Tuning a minibinder against an Acinetobacter phosphopantetheinyl transferase

The target is an Acinetobacter protein containing a 4'-phosphopantetheinyl transferase domain. Its site is built mostly from helices, which present a patch of aromatic and aliphatic side chains, with acidic residues and a short stretch of strand alongside.

Target sequence: MNQYIICHGIDLLDLEDFSKIFNNFPKQFKNVYFTKKEQSLVKDNINKVEKFSSRFAVKEAVMKALKVGWGNGVAFTDIEVITEPSGSLSIELHRKLKEIQMERGIKSWCVSTSHSRTTVIASVIGSSA

Starting minibinder, 63 residues: VLPQDLNVPELKEYARIAARNVERVARSPLSSGRELAEAIDEFEKWDGSAYVAEGMEEYRARR

The two are predicted to dock like this:
């Protein structure tokens, strides 16, 4: 199997800072940054802020991997983080980002996240196969 | 028009327009309580979206 890494992105996120903004307007926060599907797949009310923060960090990591900026037809909801039944994460890109993914030959994404009490990290790798 | 596609200045403008509509509805003797509640909900949609987008922009700029 001839597979090679095309891109990599990493993002580090402060949970306290994220939580302050999220908790003031959680409904609007979710609607600005997450699709309805993403919102429905985050079901843990106790760890809700941690779950949304990890997915936000994944979106930032993807944008770093692609070396593209937000705006001008690129919204956070164009990176859809899918929670699989196993609990692992996968990525679906939309609109401009889907076109960029295809143009660069990215066929798959590997996603990993981890957290402490204070920090979330996300790492993504885009691969040829 | 979806909040996810707008920048902070655009979100604030929608919030300002919605705030004016709340005032108009609240002053009208012909408006129902349901109409007022709907106007307030629309304002909160845009105002909250502007707040979180601005806060996240500031957060992202710091790190």
């Amino acid at each position: 199997m001839n597979q090679y890494i095309i891109c990599h992105g990493i993002d580090l996120l402060d949970l306290e800072d994220f939580s302050k903004i999220f908790n003031n307007f959680p409904k609007q926060f979710k609607n600005v940054y997450f699709t309805k599907k993403e919102q429905s797949l985050v079901k843990d009310n106790i760890n809700k802020v941690e779950k949304f923060s990890s997915r936000f960090a994944v979106k930032e990591a993807v944008m770093k991997a692609l070396k593209v900026g937000w705006g001008n037809g690129v919204a956070f909801t164009d990176i859809e983080v899918i929670t699989e039944p196993s609990g692992s994460l996968s990525i679906e890109l939309h609109r401009k980002l889907k076109e960029i993914q295809m143009e660069r030959g990215i066929k798959s994404w590997c996603v990993s996240t981890s957290h402490s009490r204070t920090t979330v990290i996300a790492s993504v790798i885009g691969s040829s196969a | 028009v979806l909040p996810q596609d707008l920048n902070v200045p655009e979100l604030k403008e929608y919030a300002r327009i919605a705030a004016r509509n709340v005032e108009r509805v609240a002053r009208s003797p012909l408006s129902s309580g349901r109409e007022l509640a709907e106007a307030i909900d629309e304002f909160e949609k845009w105002d909250g979206s502007a707040y979180v987008a601005e806060g996240m922009e500031e957060y992202r700029a710091r790190r």

The binder meets the site mainly through its second helix, with further contacts from the loops at either end of its chain. Structures and outcomes here are computed rather than measured, so any gain, loss or lack of change in binding is a computational prediction. Each variant is made from the baseline, the best design so far, and compared with it.

Tyrosine in place of Val52 is strongly disfavored by the calculation. This valine, on the binder's second helix, nestles against target Ile21, Phe25 and Phe29. With tyrosine, the binder cannot be placed reliably on the target. A likely reading is that the space among these hydrophobic residues is too small for a phenol ring, and valine stays.

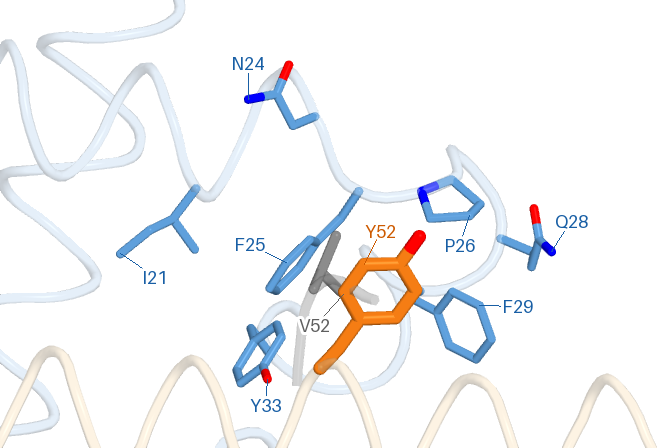
Tyrosine (orange) in place of binder Val52 (gray), with target residues in blue, including Ile21, Phe25 and Phe29. The close-ups each come from a single predicted structure, whose polar contacts are dashed; some don't hold up in repeat predictions, and the text doesn't count them.

Leucine in place of Arg60, together with asparagine in place of Arg63, leaves the score about level. Both binder arginines form salt bridges with target Glu60, and Arg63, in the terminal loop, also pairs with target Asp11 and hydrogen bonds to the backbone of Leu12. The asparagine holds no lasting contact, while the leucine rests on target Phe56 and Glu60. New packing may offset the lost charge pairs. Neither substitution is kept.

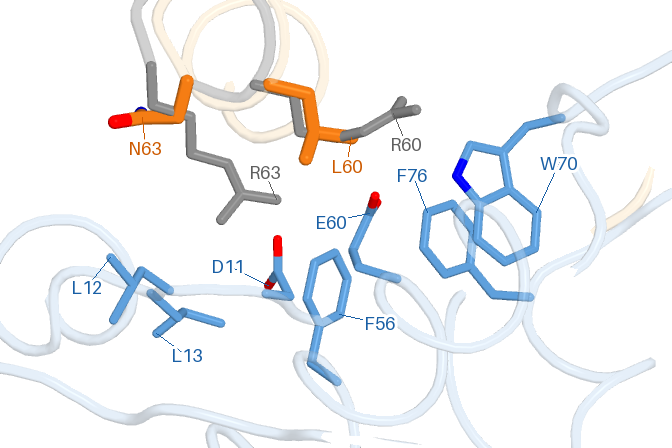
Leucine and asparagine in place of binder Arg60 and Arg63, with target Asp11, Leu12, Phe56 and Glu60.

A variant with methionine in place of Gly55 and leucine in place of Met56 is far inferior by the score. In the baseline's second helix, Gly55 grazes target Ile21, and Met56 lies among target Ile21, Phe29, Tyr33 and Phe56. The variant has no dependable bound model. Added bulk at 55 could crowd the target, or branched leucine could fit less well than flexible methionine at 56; the pair cannot tell us which.

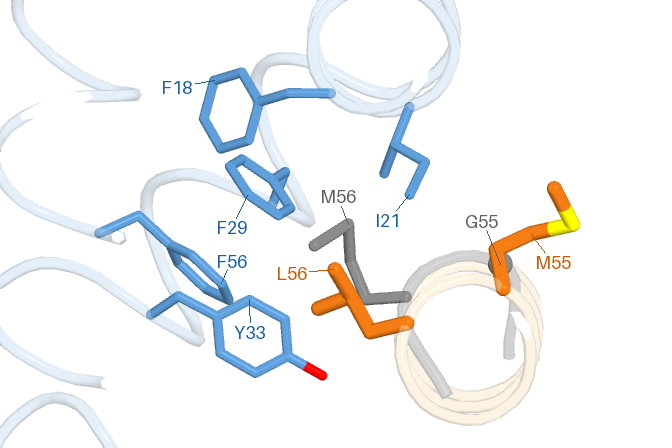
Methionine and leucine in place of binder Gly55 and Met56, with target Phe18, Ile21, Phe29, Tyr33 and Phe56.

The calculation is indifferent to histidine in place of Lys45. Either side chain at this helical position only brushes target Gln28. Elsewhere, binder Val52 gains contact with target Val32 and binder Arg60 with target Phe76, to no evident benefit, so lysine remains.

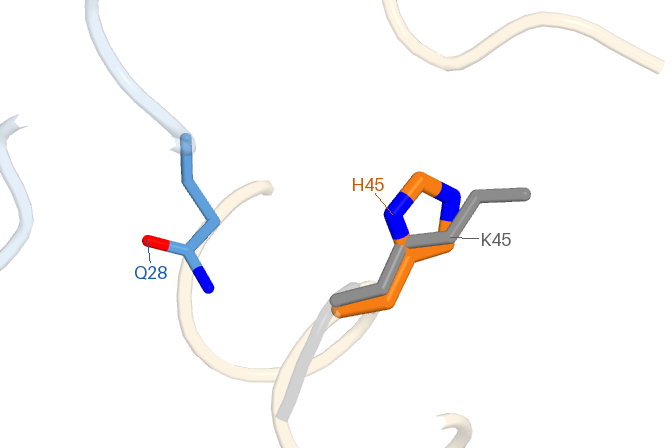
Histidine in place of binder Lys45, with target Gln28.

Alanine in place of both Ser49 and Val52 is disfavored. Binder position 49 stays at the fringe of target Gln28 and Val32, whereas the shortened side chain at 52 keeps target Phe29 and loses Ile21 and Phe25. Reduced hydrophobic contact is one possible cost, but the serine changes too, so neither substitution can be blamed alone.

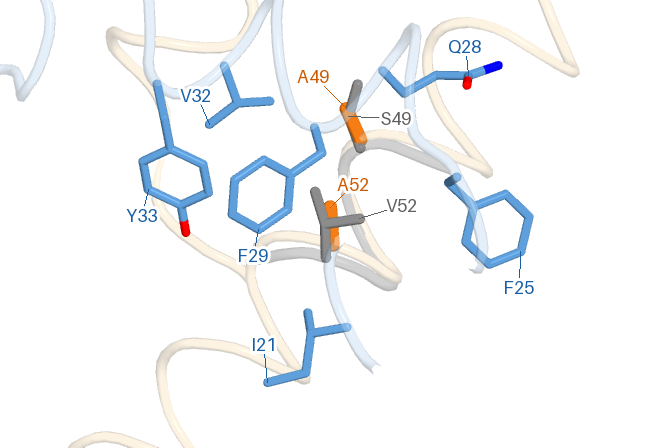
Alanine in place of binder Ser49 and Val52, with target Ile21, Phe25, Gln28, Phe29 and Val32.

Combining leucine in place of Gln4 with leucine in place of Arg60 gives a much inferior score. Gln4, in the binder's opening loop, lies against target Val32 and Thr77, and leucine retains only Thr77. Binder position 60 trades its salt bridge to target Glu60 for contact with Phe56, and binder Arg62 loses its bridge to target Asp17. Leucine at 60 is tolerated in the earlier pairing, which casts suspicion on position 4 or on this particular combination.

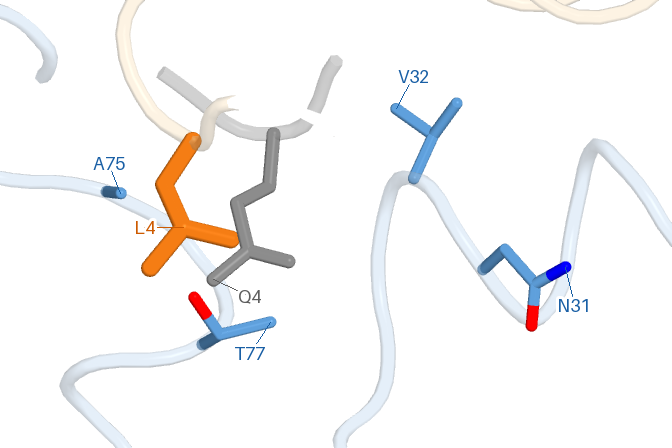
Leucine in place of binder Gln4, with target Asn31, Val32, Ala75 and Thr77.

Histidine in place of Tyr51 is heavily disfavored. From the second helix, the tyrosine hydrogen bonds to target Asn24 and leans on both Asn24 and Phe25. Histidine yields no trustworthy arrangement of the complex. Although it too is aromatic and can form hydrogen bonds, its smaller, more polar ring probably cannot supply the same reach and nonpolar surface.

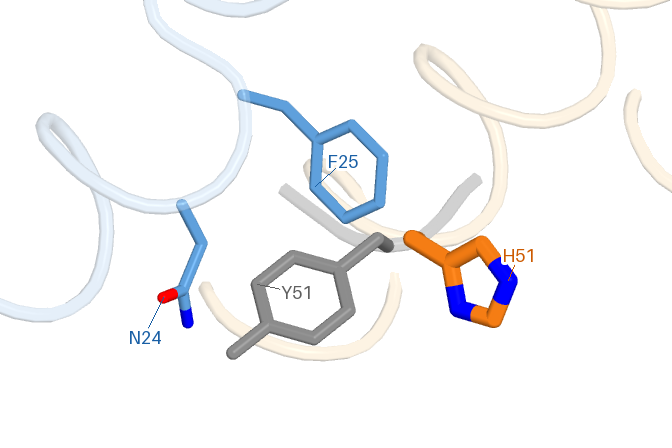
Histidine in place of binder Tyr51, with target Asn24 and Phe25.

With tyrosine in place of Arg63, the design is far inferior by the score. Tyrosine has no charge to reproduce the arginine's salt bridges with target Asp11 and Glu60, and the binder's placement becomes uncertain. Lost charge may not be the whole explanation, since asparagine is tolerated here alongside leucine at 60. The rigid ring may fit poorly, or the cost may depend on what occupies binder position 60.

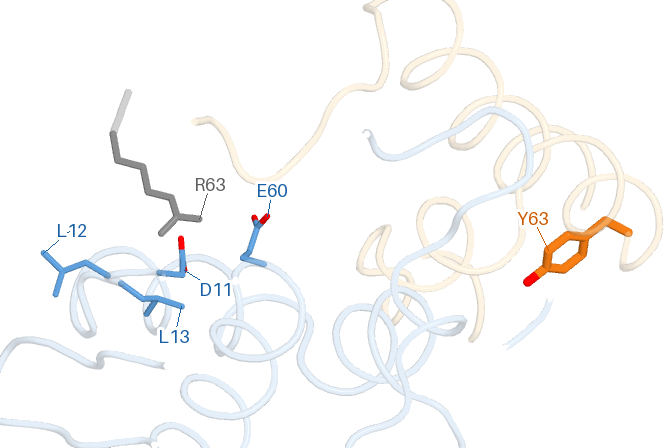
Tyrosine in place of binder Arg63, laid onto the earlier design's pose, with target Asp11, Leu12, Leu13 and Glu60.

Leucine in place of Tyr59 is neither favored nor disfavored. Near the end of the second helix, the tyrosine contacts target Asp17 and hydrogen bonds to the backbone of Asp14. Leucine gives up that bond, keeps Asp17 and adds target Ile21, plausibly an even trade of a polar contact for a hydrophobic one. The baseline keeps tyrosine.

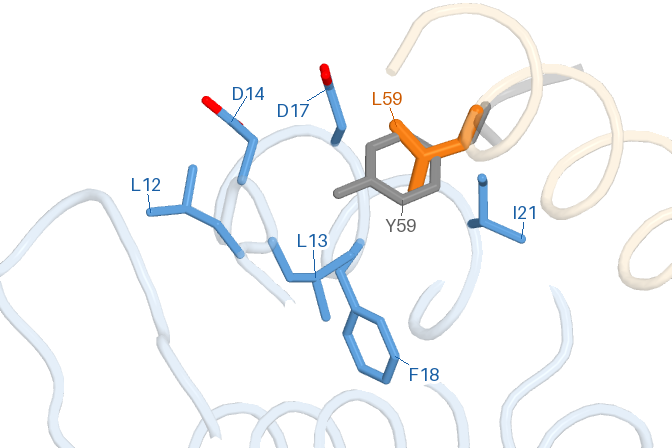
Leucine in place of binder Tyr59, with target Asp14, Asp17 and Ile21.

The calculation sharply disfavors phenylalanine in place of Gly55. Glycine only skims target Ile21, and with the ring added, no convincing complex emerges. Both variants with a large residue here fare badly, which suggests that glycine lets the helix approach closely. A position with little contact does not necessarily have room to spare.

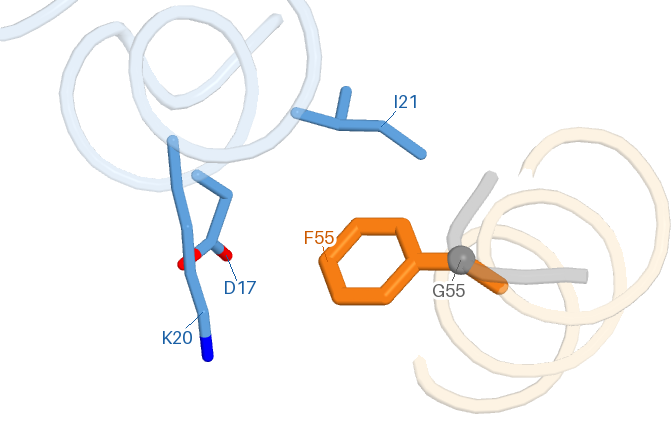
Phenylalanine in place of binder Gly55, with target Asp17, Lys20 and Ile21.

Arginine in place of Gln4 is inferior by the score. The binder's loop still meets target Val32 and Thr77, so the contacts do not explain the decline. A long, charged side chain may be less comfortable beside these small, uncharged residues.

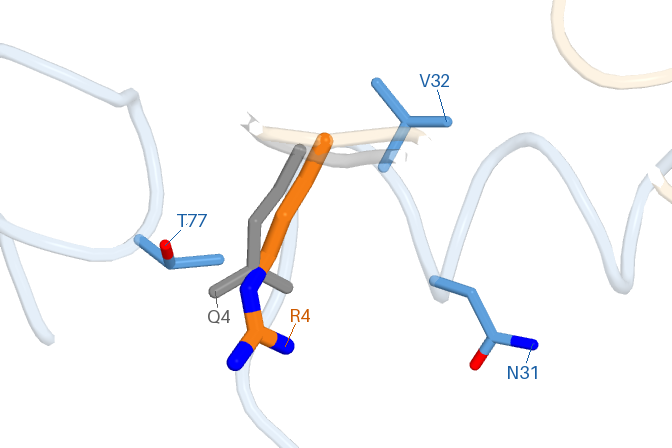
Arginine in place of binder Gln4, with target Asn31, Val32 and Thr77.

Isoleucine in place of Arg62 is disfavored by a wide margin. At the end of the second helix, the arginine forms a salt bridge with target Asp17, while isoleucine finds no stable partner. Neighboring binder Arg63 also loses its bridge to target Glu60. One inference is that a nonpolar, beta-branched residue unsettles this end of the binder against the acidic surface.

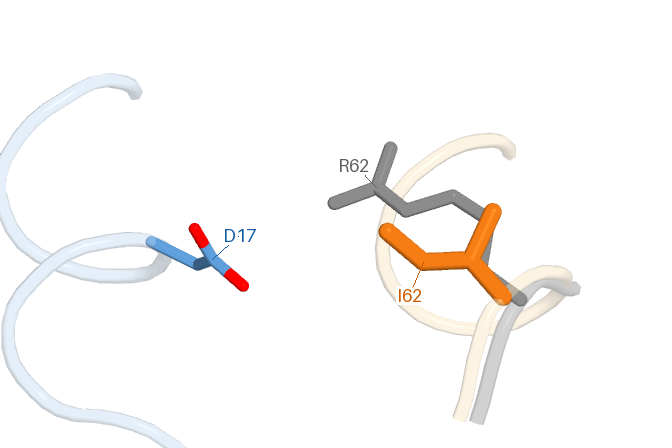
Isoleucine in place of binder Arg62, with target Asp17.

Lysine in place of Ala53 is favored by the calculation and enters the baseline. The alanine, on the second helix, has only glancing contact with target Tyr33, and lysine is similarly marginal against Val32 and Tyr33. The gains appear elsewhere: binder Val52 now meets target Val32, and binder Tyr59 settles against target Asp14. The benefit may be indirect, through a small adjustment in how the helix sits.

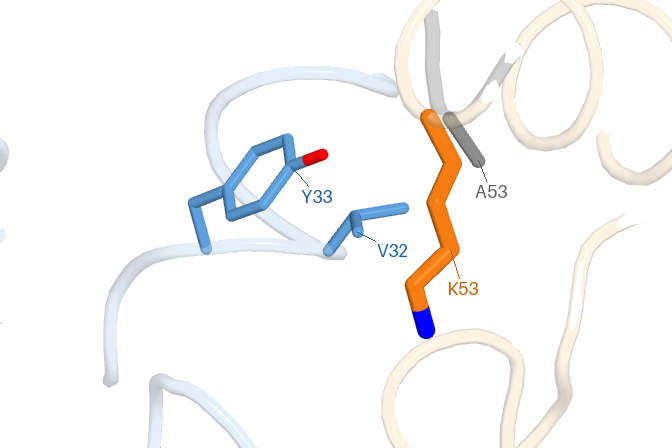
Lysine in place of binder Ala53, with target Val32 and Tyr33.

Lysine in place of Leu2, paired with tyrosine in place of Arg60, is superior by the score, and both are carried forward. Position 2, in the binder's opening loop, has no persistent target contact before or after. Binder Arg60 lies against target Glu60 and pairs with its charge; tyrosine instead hydrogen bonds to target Asp11 and spreads across Asp11, Leu13, Phe56 and Glu60. A ring tipped with a hydroxyl seems suited to this mixed surface, although its effect is not separated from the lysine's. Binder Arg62 loses its bridge to target Asp17 here, so that bridge alone is unlikely to explain the earlier cost of isoleucine.

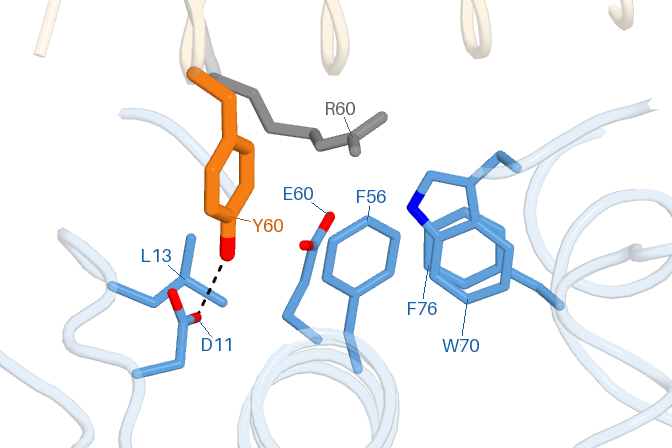
Tyrosine in place of binder Arg60, with target Asp11, Leu13, Phe56 and Glu60.

Lysine in place of Glu58 scores on a par with the baseline and is not adopted. Neither residue engages the target steadily from this position on the second helix, which is probably why even a reversal of charge matters so little.

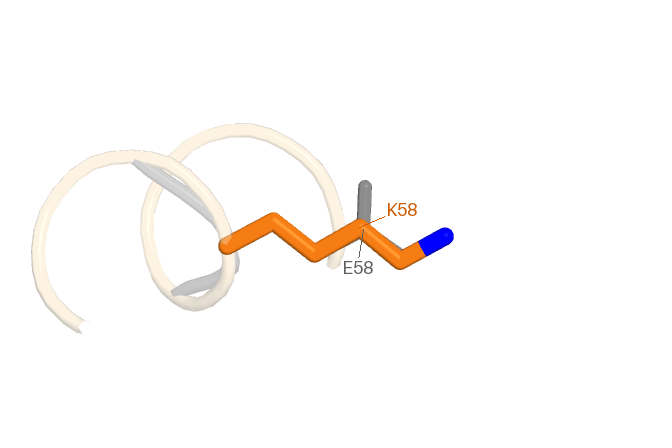
Lysine in place of binder Glu58, with no target residue near enough to be drawn.

Alanine in place of Val52, now on its own, makes little difference to the calculation. In this baseline, valine touches target Ile21, Phe29 and Val32. Alanine reaches only Phe29, but binder Lys53 takes up contact with target Val32. The earlier double alanine variant may therefore suffer from its change at 49, or from lacking this compensating lysine. Valine is retained.

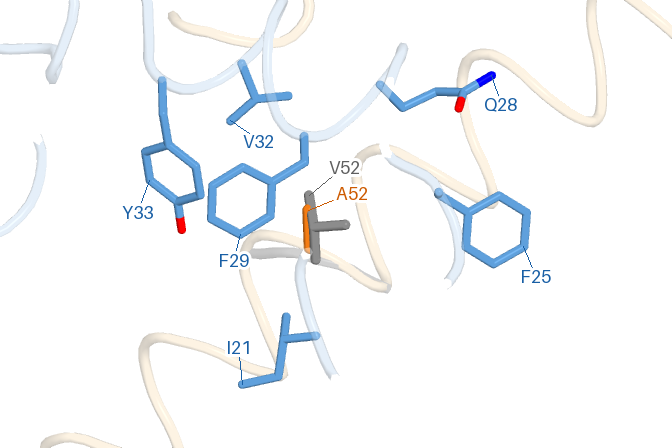
Alanine in place of binder Val52, with target Ile21, Phe25, Phe29 and Val32.

With serine in place of Gln4, the score is essentially unchanged. Serine preserves the contacts with target Val32 and Thr77, and binder Lys53 again comes to rest on Val32. Set beside the leucine and arginine variants, this suggests that an uncharged polar residue suits the position, whether short or longer. Glutamine stays.

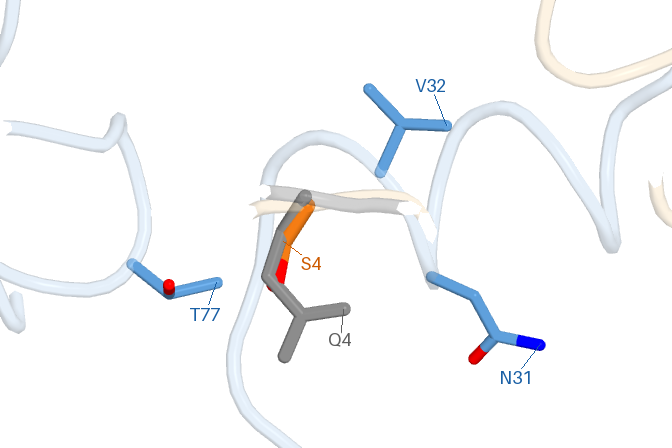
Serine in place of binder Gln4, with target Asn31, Val32 and Thr77.

The calculation favors tyrosine in place of Asp47, and this variant becomes the baseline. From the second helix, aspartate hardly reaches target Phe25, whereas tyrosine lies against it. An aromatic ring is a more natural partner for phenylalanine than a carboxylate is, and likely extends the hydrophobic interface. The gain comes despite the loss of a backbone hydrogen bond between binder Glu44 and target Gln28.

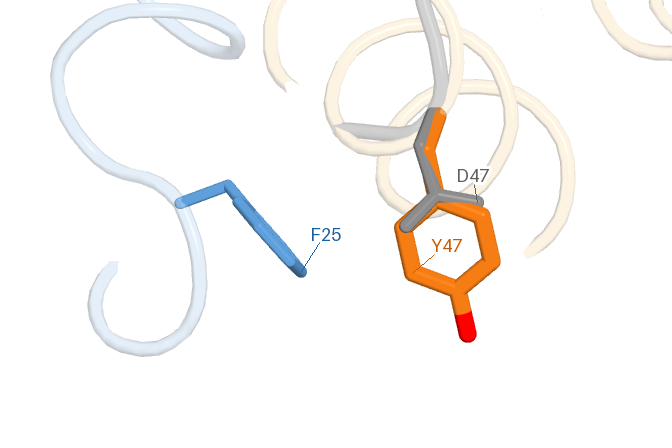
Tyrosine in place of binder Asp47, with target Phe25.

Phenylalanine in place of Lys53 is inferior by the score, so lysine is kept. The lysine lightly touches target Val32 and Tyr33, and phenylalanine only grazes Tyr33. Binder Val52 actually gains packing and a backbone hydrogen bond with target Tyr33, so the contacts do not account for the result. Possibly the ring remains too exposed to solvent, where lysine is more at home.

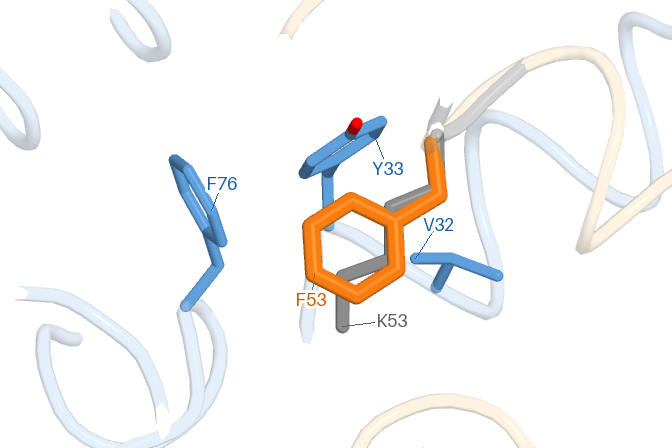
Phenylalanine in place of binder Lys53, with target Val32, Tyr33 and Phe76.

The best design overall has lysine in place of Leu2, tyrosine in place of Asp47, lysine in place of Ala53 and tyrosine in place of Arg60. It is far superior to the starting design by the score, and its interface is predicted with confidence.

Final sequence: VKPQDLNVPELKEYARIAARNVERVARSPLSSGRELAEAIDEFEKWYGSAYVKEGMEEYYARR

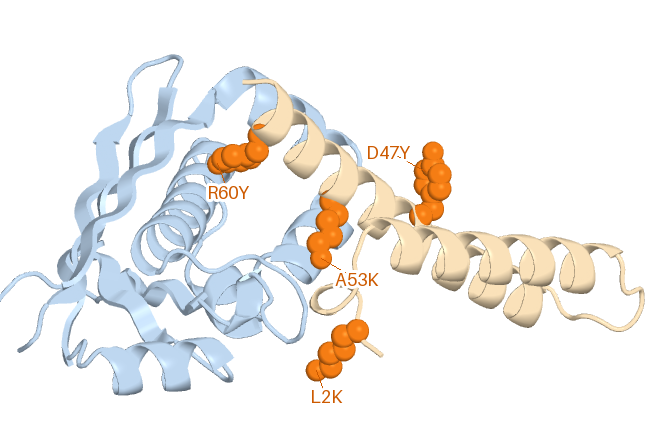
The whole final complex, with the target in pale blue, the binder in pale orange and the side chains that differ from the start as orange spheres.

Against this target, the predictions favor a helix that fits closely over the hydrophobic patch. Binder Met56 sits at its center, among target Phe18, Ile21, Phe29, Tyr33 and Phe56, accompanied by glycine at 55 and a small nonpolar residue at 52. Tyrosines at binder positions 47 and 51 cover target Phe25, with Tyr51 also bonding to target Asn24. At the rim, lysine is preferred to alanine or phenylalanine at 53. In the opening loop, glutamine or serine at 4 suits target Val32 and Thr77, while binder Asp5, which is never varied, pairs with target Arg95.

Toward the acidic side, the favored design combines packing with hydrogen bonds. Binder position 59 accepts tyrosine or leucine, and Tyr60, introduced together with Lys2, links target Asp11 with Phe56. Arginine remains at binder positions 62 and 63, though Arg62 no longer holds its salt bridge and Arg63, while paired with target Asp11, lies near the like charge of target Lys64. The predictions argue against bulky residues at binder positions 52 and 55, histidine at 51, arginine at 4, isoleucine at 62 and tyrosine at 63.